Mutating a minibinder against a cyanobacterial HTH domain-containing protein

The target is an HTH domain-containing protein from Cyanophyceae.

Target sequence: MSRHLERLLQLDTLIRSNQRYTAGGLALAVERSDRTVRSDLAFLRDRLNAPLLYSKTKGYHYTDPDWRLPSITLTLFNHSGQRKIITLA

Starting minibinder: SEEDERELRRLLRELERLLERERHPGNRRVIRRLIDSYESSFRTAVRDGDEQEIGTLIFLAFKTVEAIENQ

The two are predicted to dock like this:
């Protein structure tokens, strides 16, 4: 389960790299099957509202380059009492 | 989906376990607020069939657990 969600982070990085990835290219890069990666891309698009598109000239890319994965910022204290700001992306 | 609901409930249980171990009062308040917020939003999203919100909640809950475990 958590490996699925970590893989979404990897795919997001690759998609933003603008390297004209096909689904097969993404699958090779993250070392998973095409089926798994297509399921991941569907999760990004359908569940996280990613503006994901495929075109022959661009491969997989976001049509809105300002879109980001859902994120949250936490302020926590560590063992020494120091304030730590954690941004999740 | 039933798998999504099961995954989010698992993540919320993990946050509860992290809260039990947390001793800093400020951190406990943050974690408690997050758990309550996720639970409330989850119930609303399930009632409304909002698959995008359920997906967002799963992803945010996952990131929250990872951040707290890795501090």
């Amino acid at each position: 389960m958590s490996r699925h969600l970590e893989r979404l982070l990897q795919l997001d990085t690759l998609i933003r790299s603008n390297q004209r990835y096909t689904a097969g290219g993404l699958a090779l890069a993250v070392e998973r099957s095409d089926r798994t990666v297509r399921s991941d891309l569907a999760f990004l698009r359908d569940r996280l509202n990613a503006p994901l598109l495929y075109s022959k000239t661009k491969g997989y890319h976001y049509t809105d380059p300002d879109w980001r994965l859902p994120s949250i910022t936490l302020t926590l204290f560590n063992h020494s009492g120091q304030r730590k700001i954690i941004t999740l992306a | 989906s039933e798998e999504d609901e099961r995954e989010l409930r698992r993540l919320l249980r993990e946050l509860e376990r992290l809260l039990e171990r947390e001793r800093h009062p400020g951190n406990r308040r943050v974690i408690r607020r997050l758990i309550d917020s996720y639970e409330s939003s989850f119930r609303t999203a399930v009632r409304d069939g909002d698959e995008q919100e359920i997906g967002t909640l799963i992803f945010l809950a996952f990131k929250t657990v990872e951040a707290i475990e890795n501090q």

Every structure and outcome here was computed, and no binding was measured.

The first design, F59W, ranked about level with the starting sequence, which served as the reference. Phe59, in the binder's third helix, lay against the target's Leu9, Leu48, Leu69 and Pro70. Tryptophan kept those contacts, reached Leu5 and Leu8, and hydrogen bonded to the Pro70 backbone. This hydrophobic patch apparently had room for a larger ring but did not reward it.

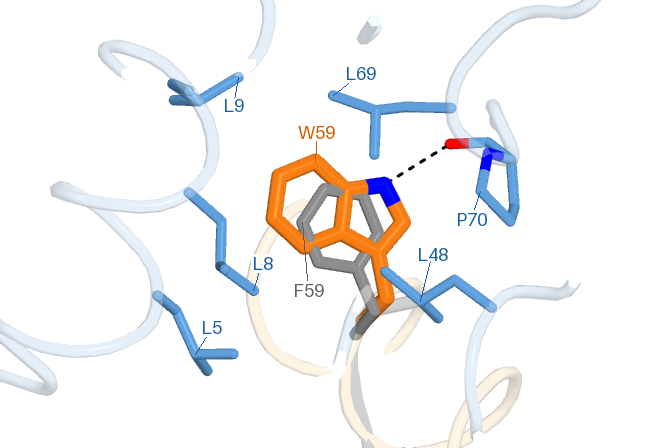
F59W among target Leu5, Leu8, Leu9, Leu48, Leu69 and Pro70, with the old side chain gray, the new one orange and target residues blue. Here and below, any dashes link polar atoms that lie close in one sampled model; the text goes by what most predictions agree on, which may be fewer bonds.

N27L+Q52D ranked lower. Asn27, in the binder's second helix, had touched target Leu76 and Phe77 and hydrogen bonded to the Phe77 backbone, while Gln52 in the third helix rested on target Asn49. Leucine's side chain cannot make that bond, and aspartate is shorter than glutamine and charged. Either could have mattered, but the variant had no reliable modelled placement to inspect.

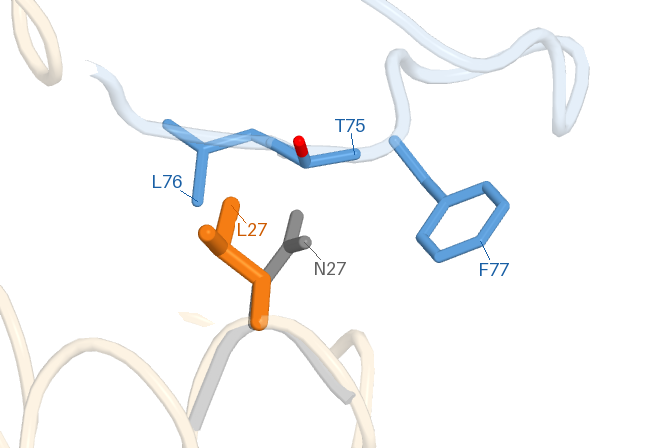
N27L, laid onto the earlier design's pose, beside target Thr75, Leu76 and Phe77.

L34F+F62I also came out as a predicted loss. The binder's Leu34, in the second helix, had contacted target Leu74, and Phe62, in the third, had covered target Ser2, Leu5 and Glu6. Both replacements were hydrophobic, so shape was a plausible problem, though the complex was too uncertain to show it.

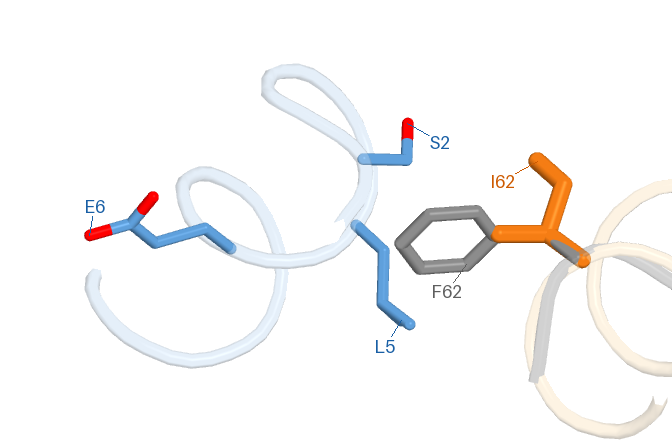
F62I near target Ser2, Leu5 and Glu6.

L34V left the ranking essentially unchanged. The shorter valine only grazed target Leu74, and elsewhere the binder's Lys63 and Gln71 lost touch with target Ala89 and Leu76, respectively. Close packing at position 34 seemed to contribute little.

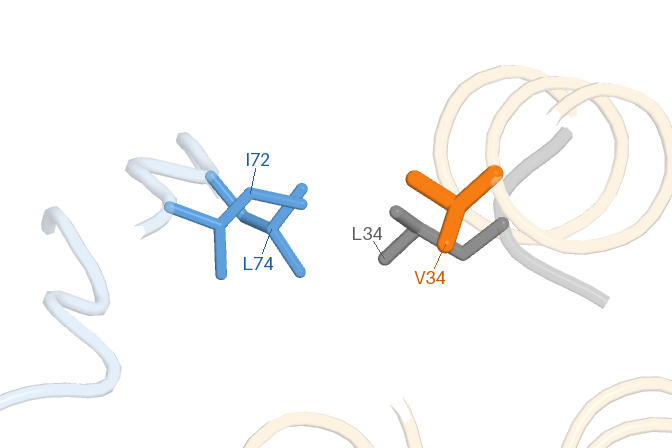
L34V beside target Ile72 and Leu74.

R10Q+Q52S ranked below the reference. Arg10, in the binder's first helix, had hardly reached target Met1, and Gln52 had leaned on target Asn49. The pair removed a positive charge and shortened a contacting side chain, but without a trustworthy model of the complex the cause stayed open.

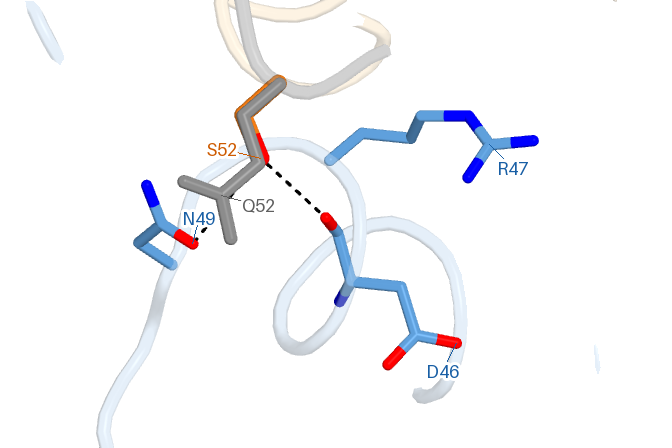
Q52S near target Asp46, Arg47 and Asn49.

E7V+L60Y was a predicted loss as well. Glu7 in the binder's first helix had touched target Met1, and Leu60 in the third had lain along target Pro70, Ser71 and Ile72. Tyrosine may have been too bulky there, or valine less comfortable in a helix. The prediction did not settle on a binding arrangement.

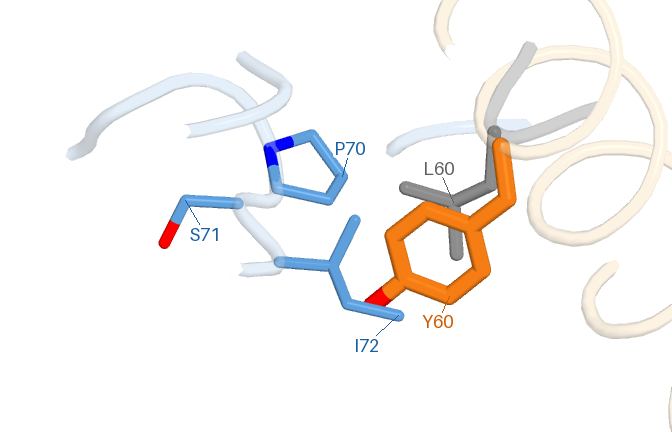
L60Y beside target Pro70, Ser71 and Ile72.

T56I+F62Y made no real difference to the ranking. In the binder's third helix, Thr56 had touched target Pro70, whereas isoleucine just brushed Arg47, Leu48 and Asn49. Tyr62 retained target Ser2 and Leu5 but not Glu6. The binder's Phe59 picked up target Leu5 and Leu8, yet the rearranged contacts brought no net benefit.

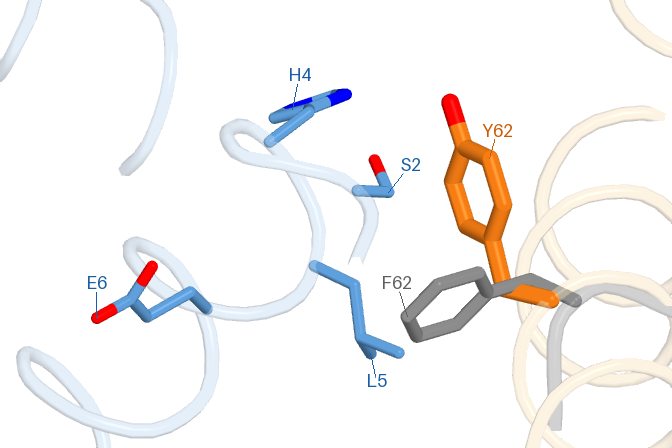
F62Y near target Ser2, His4, Leu5 and Glu6.

D4V+L34A likewise held level. Asp4 in the binder's first helix gave up its salt bridge with target Arg47, and Ala34 kept no consistent contact with the target. Both the bridge and the packing on target Leu74 therefore looked dispensable in this design.

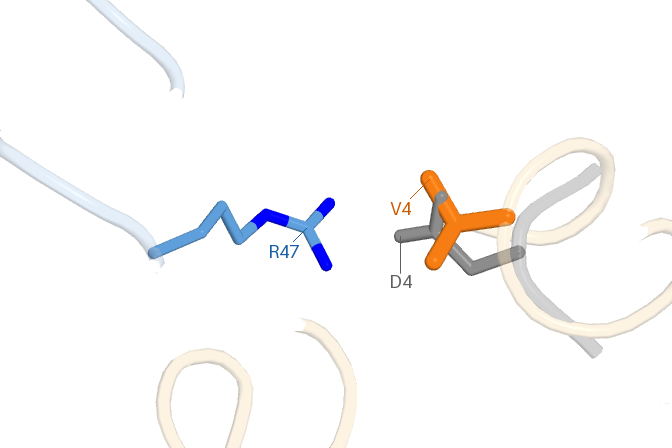
D4V beside target Arg47.

T56I alone ranked about the same as the reference. This time isoleucine kept the contact with target Pro70 and added Leu48, while the binder's Lys63 and Gln71 slipped off target Ala89 and Leu76. Swapping threonine's hydroxyl for more hydrocarbon offered no evident advantage.

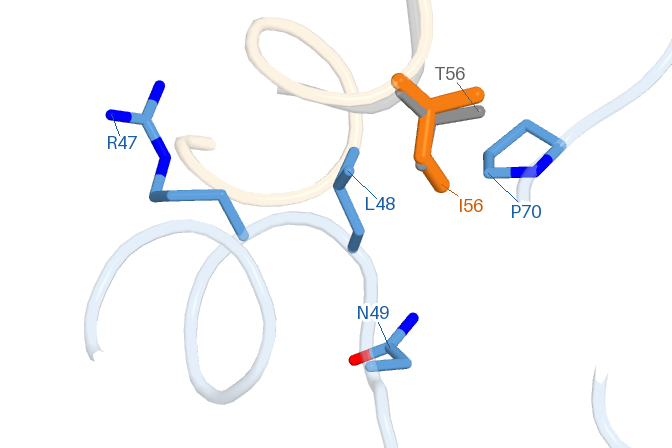
T56I near target Arg47, Leu48, Asn49 and Pro70.

K63L produced a large predicted gain and became the new reference. Lys63, in the binder's third helix, had placed a charged side chain against target Leu9, Leu88 and Ala89. Leucine kept Leu88 and Ala89, left Leu9, and reached Leu5, Ser71 and Ile72. The likely explanation was that it filled a mostly nonpolar site without the cost of drawing a charge away from water. Nearby, the binder's Phe59 gained target Leu5 and Ala89, and its Glu66 no longer sat close to the like-charged target Glu6.

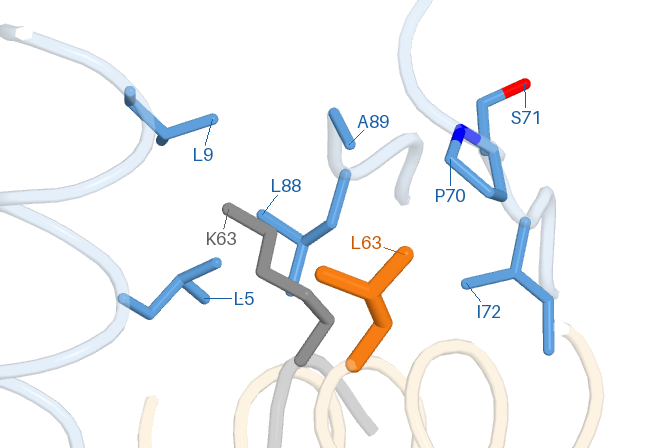
K63L among target Leu5, Leu9, Pro70, Ser71, Ile72, Leu88 and Ala89.

E66F+A67I, added to K63L, ranked higher and was carried forward. Near the end of the binder's third helix, Glu66 had touched target Leu5, and phenylalanine extended to Ser2 and Leu88 too. Ala67 had reached only target Leu88, while isoleucine also met Leu74 and Ile86. Covering these hydrophobic strand residues probably helped, although the two mutations' shares could not be separated.

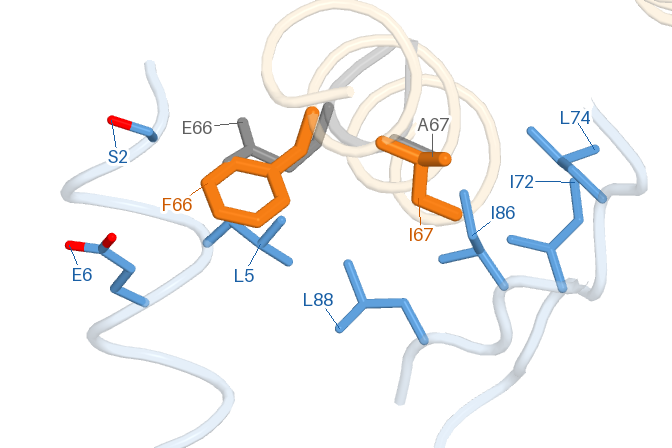
E66F+A67I with target Ser2, Leu5, Glu6, Ile72, Leu74, Ile86 and Leu88.

With Q52S+F59I, the ranking fell sharply. The binder's Phe59 had spanned target Leu5, Leu8, Leu48, Leu69, Pro70 and Ala89, but isoleucine held only Leu48 and Pro70. Ser52 traded target Asn49 for Arg47 and a hydrogen bond to the Asp46 backbone. An underfilled hydrophobic patch was the natural suspect, but Q52S had appeared in an earlier loss and could have contributed.

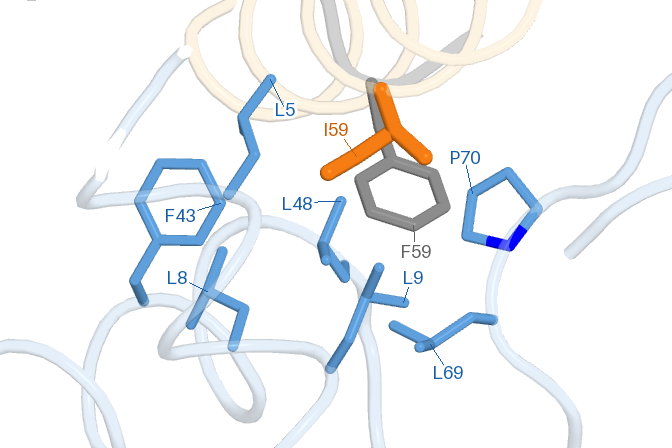
F59I among target Leu5, Leu8, Leu9, Phe43, Leu48, Leu69 and Pro70.

G55S+L63R ranked far lower too. Gly55, in the binder's third helix, had scarcely touched the target, and serine added a hydrogen bond to target Arg47. Arg63 bonded to the backbones of target Pro70 and Leu88 but lost leucine's packing on Leu5, Ile72 and Ala89. Returning a charge to this site probably cost more than the new bonds supplied, consistent with the lysine comparison, though serine's role was not isolated.

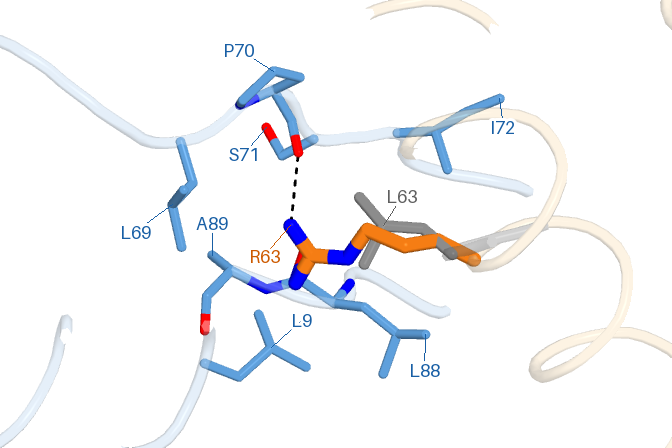
L63R among target Leu9, Leu69, Pro70, Ser71, Ile72, Leu88 and Ala89.

F59Y+L60M gave another large predicted loss. The binder's Tyr59 hydrogen bonded to the target's Pro70 backbone but lost Leu8 and Ala89. Met60 extended from target Pro70 to Ser71 and Ile72, while the binder's Thr56 lost Pro70. A hydroxyl among leucines may have been costly, but tryptophan had made a similar bond without harm in the starting design, and the contacts did not clearly explain so steep a drop.

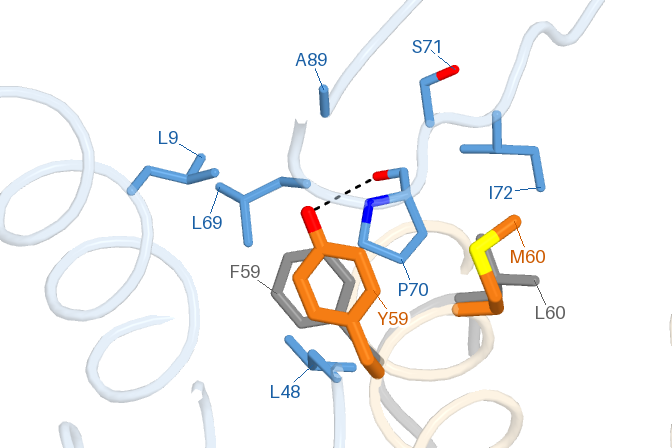
F59Y+L60M with target Leu9, Leu48, Leu69, Pro70, Ser71, Ile72 and Ala89.

F66L+Q71N ranked higher and took over as the reference. The binder's Leu66 kept target Leu88 and exchanged Ser2 and Leu5 for Met1. At the binder's C-terminus, Gln71 had only skimmed target Leu76, Phe77 and Lys84, whereas asparagine settled on Leu76 and hydrogen bonded to the Phe77 backbone. The shorter amide may have secured that end of the interface, but packing around target Leu5 and Leu9 also shifted, so neither mutation could be credited alone.

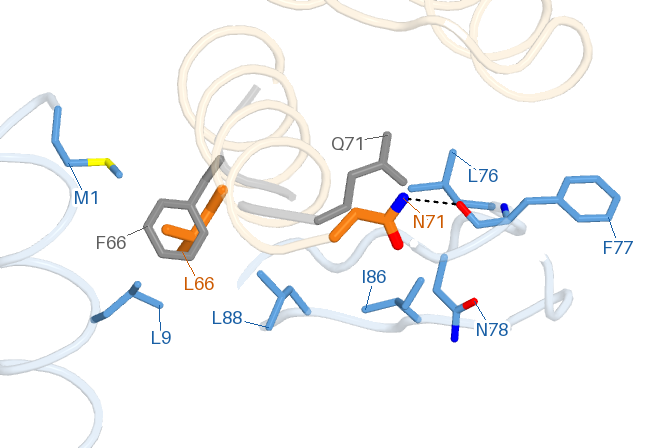
F66L+Q71N with target Met1, Leu9, Leu76, Phe77, Asn78, Ile86 and Leu88.

G55N+F62M brought neither a predicted gain nor a loss. The binder's Asn55 added a hydrogen bond to target Arg47. Met62 kept target Leu5 and found Met1, but lost phenylalanine's contacts with Glu6 and Leu9, and the binder's Phe59 moved from target Leu8 and Leu9 to Leu5. These changes may have offset each other, and position 55 evidently could accept more than glycine.

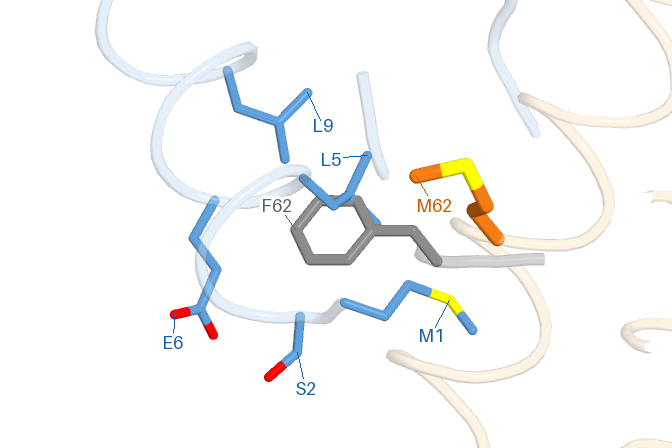
F62M near target Met1, Ser2, Leu5, Glu6 and Leu9.

Q52N+L66K ranked roughly even with the reference. Where the binder's Gln52 had simply rested on target Asn49, asparagine hydrogen bonded to it and to the backbones of Asp46 and Arg47. Lys66 left target Met1, kept Leu88 and formed a salt bridge with Glu6. Position 66 thus seemed able to carry a charge that had a partner, although the extra polar bonds yielded no overall improvement.

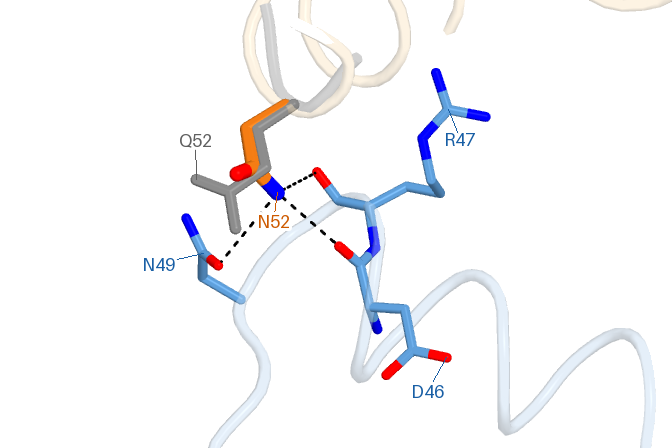
Q52N beside target Asp46, Arg47 and Asn49.

N27Q+L63F dropped far below the reference. The binder's Gln27 preserved the hydrogen bond to the target's Phe77 backbone but no longer packed against that residue. Phe63 touched target Leu9 and Leu88 while losing Ile72 and Ala89, and the binder's Phe59 lost target Leu8 and Leu9. The rigid ring may have fitted poorly and disturbed its neighbor, though N27Q could share the responsibility.

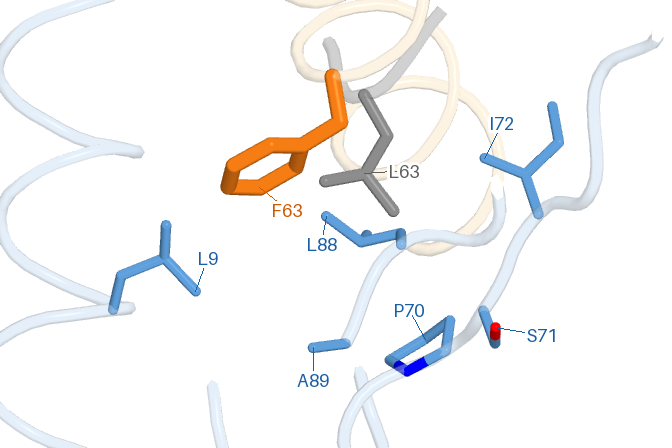
L63F among target Leu9, Pro70, Ser71, Ile72, Leu88 and Ala89.

D48R had no appreciable effect on the ranking. Neither side chain at this position in the binder's second helix made lasting contact with the target. Some contacts appeared elsewhere, including binder Gln52 against target Arg47, but reversing a charge outside the interface seemed to matter little.

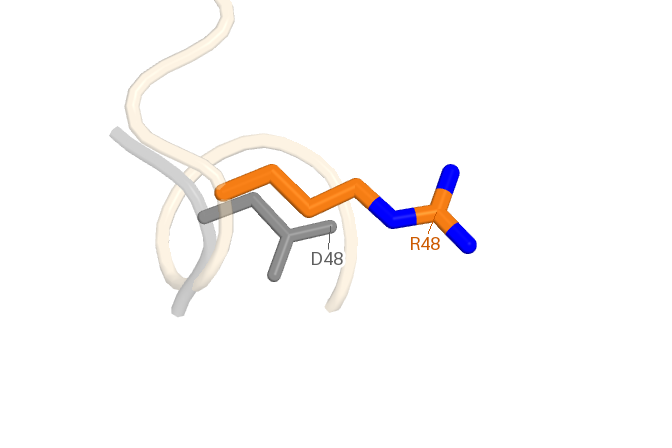
D48R, with no target residue close enough to be drawn.

The best design overall was the one reached with F66L+Q71N, carrying K63L+E66L+A67I+Q71N relative to the start. It ranked far higher than the starting minibinder, and its interface was predicted with confidence.

Final sequence: SEEDERELRRLLRELERLLERERHPGNRRVIRRLIDSYESSFRTAVRDGDEQEIGTLIFLAFLTVLIIENN

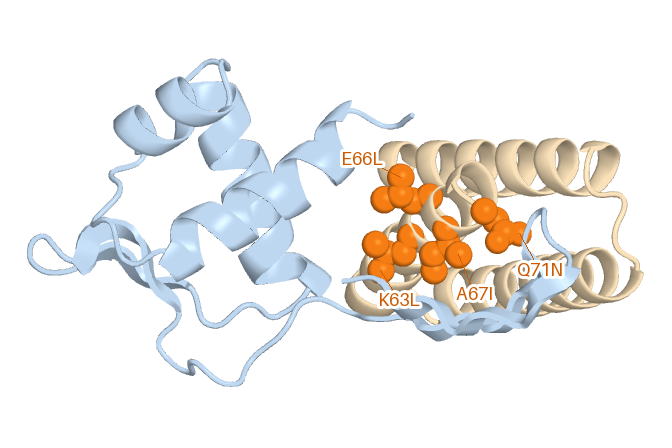
The final complex, with the target pale blue, the binder pale orange and side chains that differ from the start as orange spheres.

The predictions favored a well-fitted hydrophobic face on the binder's third helix. The clearest preference was leucine at binder position 63, against target Ile72, Leu88 and Ala89. Lysine there ranked far lower, as did paired designs containing arginine or phenylalanine. Position 59 suited phenylalanine, or tryptophan in the starting design, against target Leu8, Leu9, Leu48, Leu69 and Pro70. Isoleucine at 67, covering target Leu74, Ile86 and Leu88, and leucine at 66, beside target Leu88, each arrived in a paired gain.

Toward the edges, the predictions favored asparagine at binder positions 27 and 71, both bonding to the target's Phe77 backbone, and an amide at 52 beside target Asn49. Binder positions 4, 48 and 56 tolerated the changes tried, 34 accepted smaller residues, 62 accepted tyrosine or methionine, and 66 accepted lysine near target Glu6.

The main things to avoid were a charge or a bulky ring at binder position 63. Isoleucine or tyrosine at 59, replacements for Leu60 or Asn27, and serine or aspartate at 52 also warranted caution, although each was tested only alongside another mutation. Extra hydrogen bonds and salt bridges did not reliably improve predicted binding, and the models most clearly favored nonpolar side chains of the right size on the target's leucine-rich surface.